User: What surface does this nanobody cover on its target, a bacterial carrier domain-containing protein?

Target: MLNLEQQIKDAMQQVAELSDCQLVESINPDTLLLECGLDSLGYAMLVAQLEEDLGYDPFTELALDTYPSTFAEFLAMYQQCANN

Starting nanobody: EVQLVESGGGLVQPGGSLRLSCAASGFTISRSSIIGWVRRAPGKGEELVAYIIQLFGLTWYADSVKGRFTISADISKNTAYLQMNSLRVEDTAVYYCARIRLLGYSYYTAIYWGQGTLVTVSS

Here is the predicted structure of the unmutated complex.
């Protein structure tokens, strides 16, 4: 059974491969998303991929003007919208 | 049933302008949606012209249209736009709106296609 955390990590790896980026060896709760190997385009591609996979986009649903900086914050945002 | 419906095509003289619209239904254009315009001209393959991702305010343009075309989106109207200025005969093509998935900076695959709108640039 794939959980949300693993789905996000799988999508991160997939996006990194597509954009010729190298992810850090481990994604931990404190990992900074824009310092783990993804640039702004990679980050946007990740959110787009997750909308396709999960059916929702927390950035749109929550009308966020700021971006989570760590993996833990990113995951928590998706968890918040998954219950809705 | 996802639909992308293009409008605004037509006949225009070189140097003229047109504004294409792409109204989406069956899905909501979100901040992370990647909407692109692709054109097909006789005797040529398809060319990705531009795309927009509202997240981070990202836009991309092919070198052939850079400085002349502007892509935008209005999430509240579920619509994307392509403003085409300083049009040239070489811009003559059927223009398709698409929701795309990026496979790199300029590599893509289309998730959904519109029906296309014809733009003819001639004297």
């Amino acid at each position: 059974m794939l959980n949300l955390e693993q789905q996000i990590k799988d999508a991160m790896q997939q996006v990194a491969e597509l954009s010729d980026c190298q992810l850090v060896e481990s994604i931990n709760p404190d990992t900074l998303l824009l310092e783990c190997g993804l640039d702004s385009l990679g980050y946007a591609m990740l959110v787009a991929q997750l909308e396709e996979d999960l059916g929702y986009d927390p950035f749109t649903e929550l009308a966020l003007d700021t971006y989570p900086s760590t993996f833990a914050e990113f995951l928590a945002m998706y968890q918040q919208c998954a219950n809705n | 049933e996802v639909q992308l419906v293009e409008s605004g095509g037509g006949l225009v003289q070189p140097g003229g302008s047109l504004r294409l619209s792409c109204a989406a239904s069956g899905f909501t254009i979100s901040r992370s949606s990647i909407i692109g315009w692709v054109r097909r001209a006789p005797g040529k393959g398809e060319e990705l012209v531009a795309y927009i991702i509202q997240l981070f305010g990202l836009t991309w343009y092919a070198d052939s249209v850079k400085g002349r075309f502007t892509i935008s989106a209005d999430i509240s109207k579920n619509t994307a736009y392509l403003q085409m200025n300083s049009l040239r005969v070489e811009d003559t093509a059927v223009y398709y709106c698409a929701r795309i998935r990026l496979l790199g900076y300029s590599y893509y695959t289309a998730i959904y296609w519109g029906q296309g709108t014809l733009v003819t640039v001639s004297s």

Model: It covers a largely helical, hydrophobic patch including target L41, A44, M45, V47, F59 and Y67, bordered by acidic D39, E51, E52 and D57. Numbering is sequential along each chain, not an antibody scheme. All structures and outcomes here are computed, not measured.

User: What does S106->T in the binder's CDR3 do?

Model: It is predicted to be neutral. Neither side chain holds a steady contact with the target, and the starting design remains the running best.

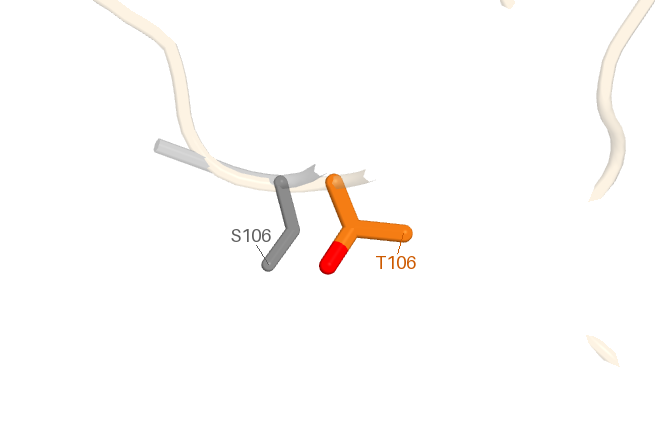
S106->T, old side chain gray and new orange, with no target residue (otherwise blue) near enough to draw. The close-ups each come from a single predicted structure, whose polar contacts are dashed; the discussion ignores those that don't recur across predictions.

User: And R31->M in CDR1?

Model: Predicted affinity is about the same, so it is not kept. Methionine still rests against target F59 but gives up arginine's contact with target A63 and the hydrogen bonds to T60 and L64, suggesting these are dispensable.

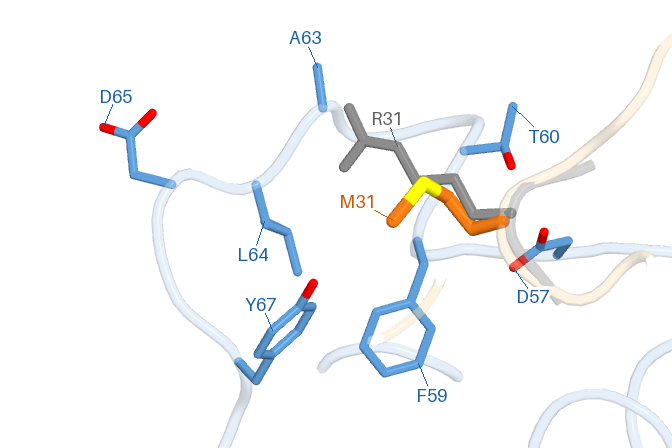
R31->M beside target F59, T60, A63 and L64.

User: What about R31->I/S33->D, both in CDR1?

Model: This candidate underperforms in silico. It cannot be placed reliably, so its contacts are unknown. Binder S33 grazes target E51, where aspartate might be repelled, but either substitution could be responsible.

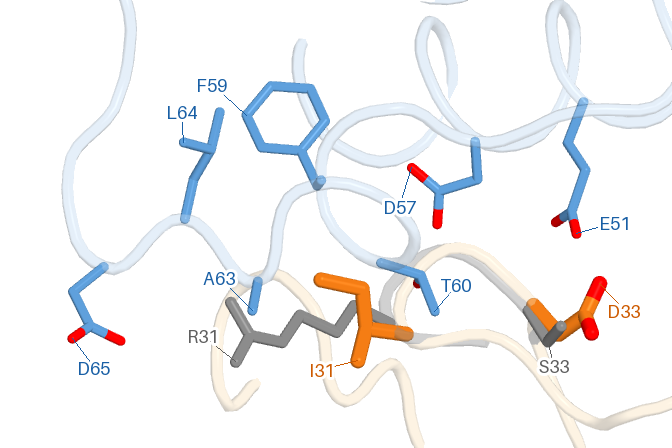
R31->I/S33->D overlaid on the earlier pose, with target E51, D57 and F59.

User: How does S30->T in CDR1 fare?

Model: It performs on a par with the start in silico and is set aside. Threonine retains the hydrogen bond to target D57 and the contact with T60, but loses serine's bond to E51.

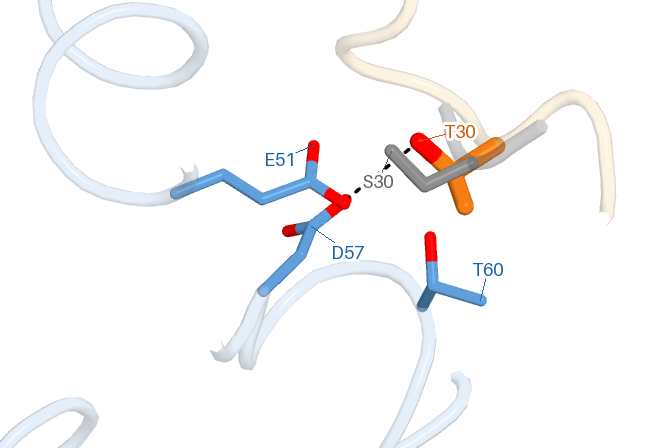
S30->T with target E51, D57 and T60.

User: And R31->L?

Model: The substitution is predicted to be neutral and is not kept. Leucine trades arginine's hydrogen bonds for packing along target L64, D65 and T66 while still touching F59, perhaps an even exchange.

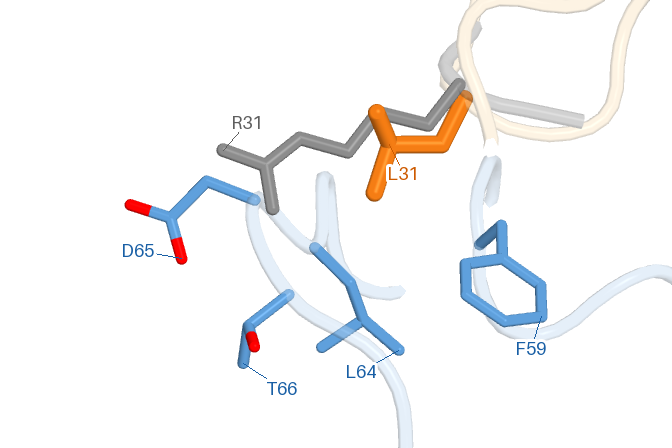
R31->L, the old binder overlaid on the new pose, with target F59, L64, D65 and T66.

User: What of S33->Y/L55->F, spanning CDR1 and CDR2?

Model: The candidate is predicted to bind much more weakly, and no dependable pose emerges. Binder L55 nestles among target A44, V47, F59 and Y67, where a ring may not fit, though the bulky new tyrosine could equally be the cause.

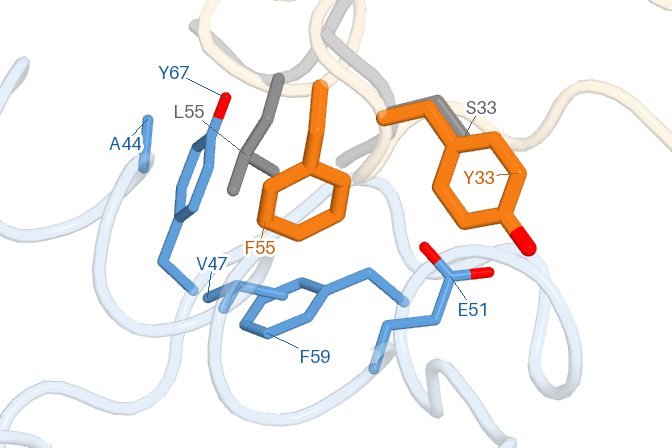
S33->Y/L55->F overlaid on the earlier pose, with target A44, V47, E51, F59 and Y67.

User: And S32->D in CDR1?

Model: It is predicted to destabilize the complex severely. Serine lies against target V47 and A48 and hydrogen-bonds to E51 and D57. The variant's placement is uncertain, but a carboxylate beside those acids would probably be repelled.

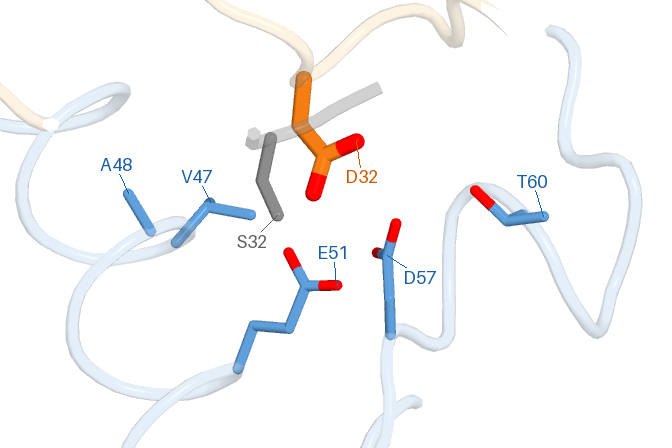
S32->D among target V47, A48, E51 and D57.

User: What happens with R31->M/L58->G/Y105->R, one in each CDR?

Model: This candidate outperforms the start in silico and becomes the running best. The pose shifts, and binder M31 lies against target F59, D65 and Y67. Glycine gives up leucine's contact with target L41. Binder R105 still touches that leucine and replaces tyrosine's hydrogen bond to target D39 with a salt bridge. The charge pairing plausibly helps, but only R31->M has appeared alone, and it is neutral there.

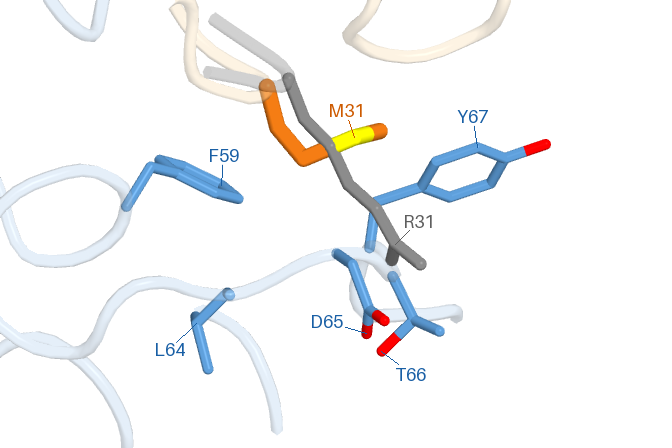
R31->M, the old binder overlaid on the new pose, with target F59, D65 and Y67.

User: And S30->R/R101->S/L102->I, across CDR1 and CDR3?

Model: Predicted affinity is far lower, with no trustworthy pose. Serine cannot reproduce binder R101's salt bridge to target E52. The other substitutions may disturb a hydrogen bond to target T60 and packing against L41, so the cause is unresolved.

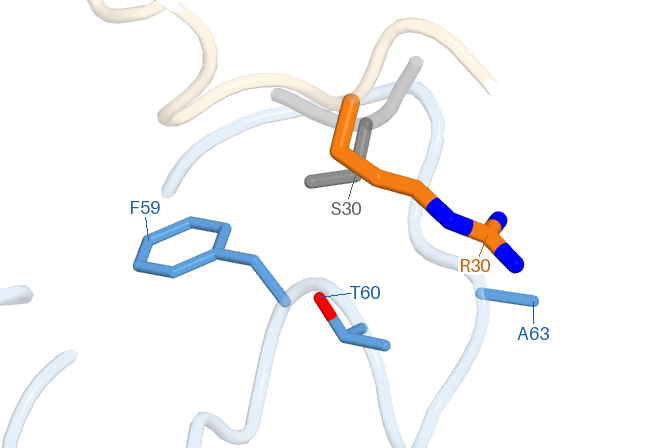
S30->R near target F59, T60 and A63.

User: How about I53->M/Q54->Y in CDR2?

Model: The pair is predicted to be deleterious. Isoleucine touches target L41 and A44, whereas methionine keeps only A44, and binder position 54 merely brushes target Y67 either way. CDR1 also loses hydrophobic contacts, suggesting a looser fit.

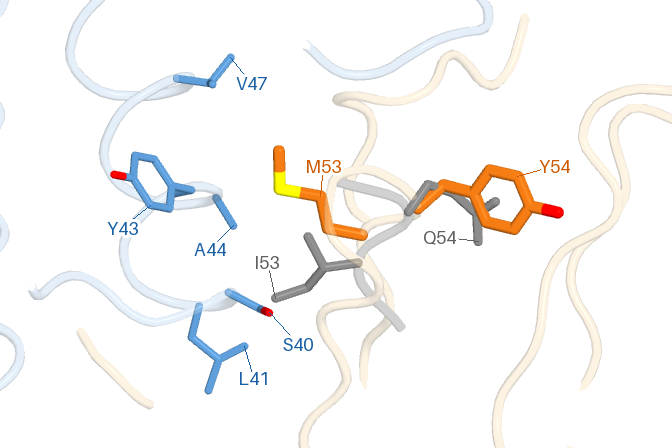
I53->M/Q54->Y with target L41, A44 and V47.

User: And R101->G/G104->V in CDR3?

Model: Predicted affinity hardly moves, so the running best stands. The salt bridge to target E52 disappears, and valine, like glycine, only skims the target. New backbone hydrogen bonds from CDR2 to target S40 may compensate.

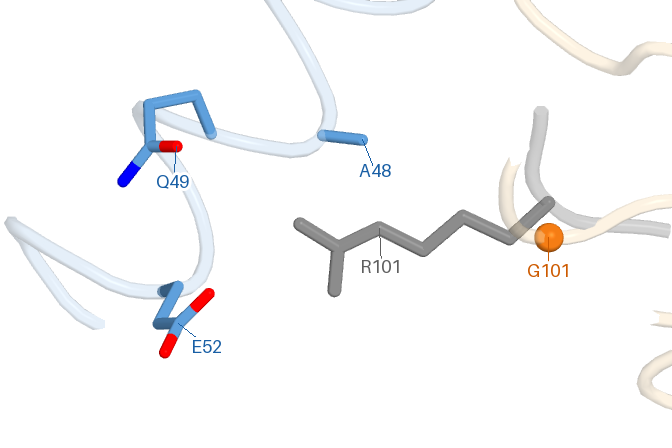
R101->G with target A48, Q49 and E52.

User: What about M31->L/S32->M/R105->S, in CDR1 and CDR3?

Model: It underperforms badly in silico and has no reliable pose. Serine cannot form the salt bridge to target D39, and methionine may crowd the space beside target V47, D57 and F59, but these effects are not separated.

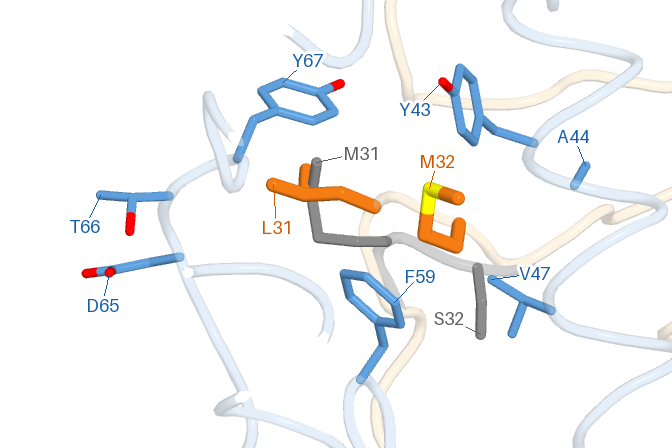
M31->L/S32->M with target V47, F59 and Y67.

User: And L102->F in CDR3?

Model: This candidate is predicted to bind more tightly and takes over as the running best. Leucine reaches only target L41, while phenylalanine spans L41 and M45, probably covering that hydrophobic surface more fully. Binder L55, F56 and G58 also gain backbone hydrogen bonds to target S40.

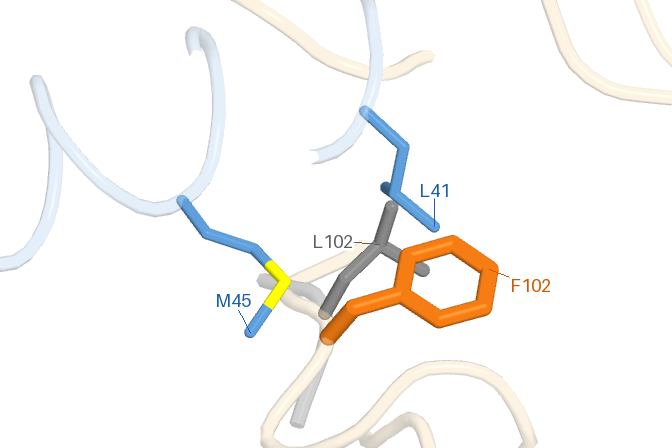
L102->F beside target L41 and M45.

User: What does M31->A/G58->E/R105->Y do, across all three loops?

Model: It is predicted to be strongly deleterious. Alanine loses methionine's packing on target F59 and D65 through Y67. Tyrosine loses arginine's salt bridge to target D39 and its contacts with S19 and L41. Glutamate still hydrogen-bonds to target S40, so the other losses seem the likelier explanation.

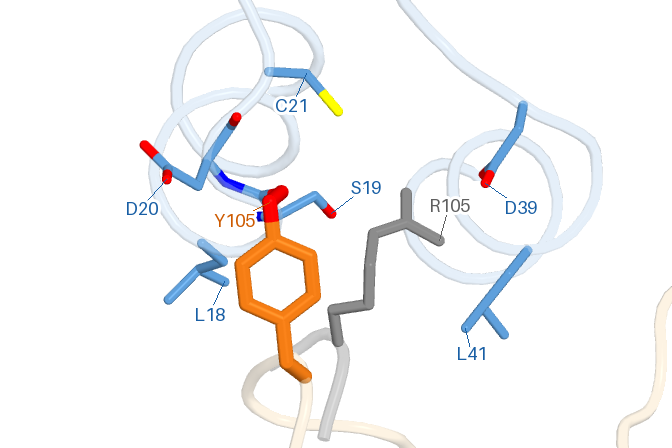
R105->Y with target L18, S19, D39 and L41.

User: And S30->T/G57->A, in CDR1 and CDR2?

Model: Together they are predicted to be beneficial, giving a new running best. Threonine keeps the contact with target F59 and adds T60, while binder position 57 stays at the fringe of target S40 and Y67. Since S30->T alone is neutral in the starting design, the gain may depend on the alanine or the altered surroundings.

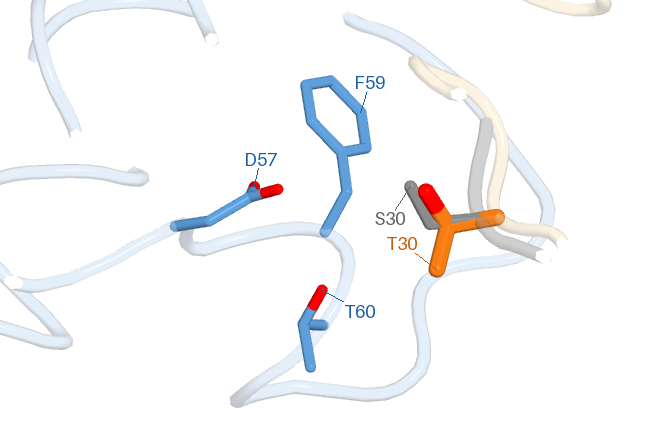
S30->T with target D57, F59 and T60.

User: How does M31->K in CDR1 fare?

Model: Predicted affinity is lower, so methionine stays. Lysine still touches target F59 and Y67 but loses D65 and T66, forming no salt bridge in return. In this pose, packing appears to matter more than positive charge.

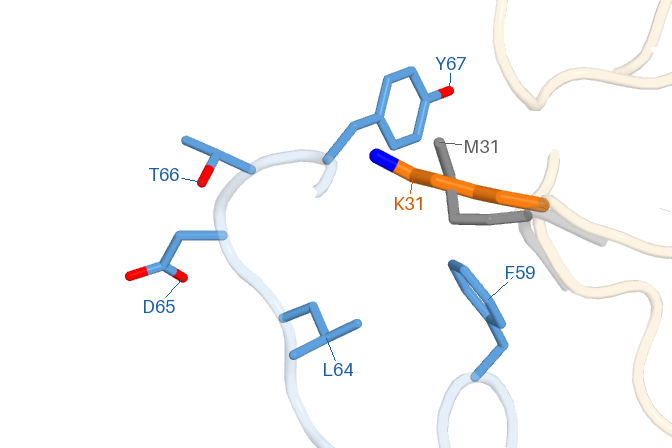
M31->K with target F59, D65, T66 and Y67.

User: Which design is best overall?

Model: The one carrying S30->T/R31->M/G57->A/L58->G/L102->F/Y105->R. It far outperforms the start in silico, although its interface is predicted with only moderate confidence.

Its sequence: EVQLVESGGGLVQPGGSLRLSCAASGFTITMSSIIGWVRRAPGKGEELVAYIIQLFAGTWYADSVKGRFTISADISKNTAYLQMNSLRVEDTAVYYCARIRFLGRSYYTAIYWGQGTLVTVSS

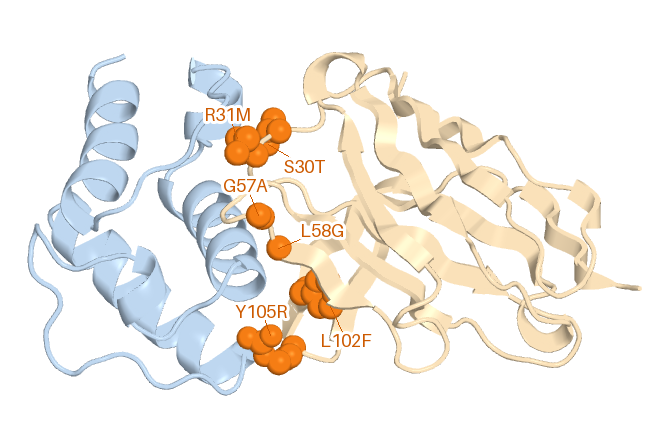
The final complex, target pale blue and binder pale orange, with side chains that differ from the start as orange spheres.

User: What does this target want from a binder?

Model: The predictions favor a hydrophobic center. Binder I53 and F102 cover target L41, A44 and M45 between them, binder L55 and F56 meet target Y43 and Y67, and a long, uncharged binder M31 lies along target F59 and D65 through Y67. Small side chains suit binder positions 30, 32 and 58, with the CDR2 backbone hydrogen-bonding to target S40. At the acidic rim, binder R105 pairs with target D39, while binder R101's pairing with target E52 appears more expendable.

They disfavor aspartate at binder position 32 and lysine at 31. More tentatively, since the evidence comes from combined substitutions, they also argue against added bulk at 32, 33 or 55, replacing I53, and removing the arginine at 105.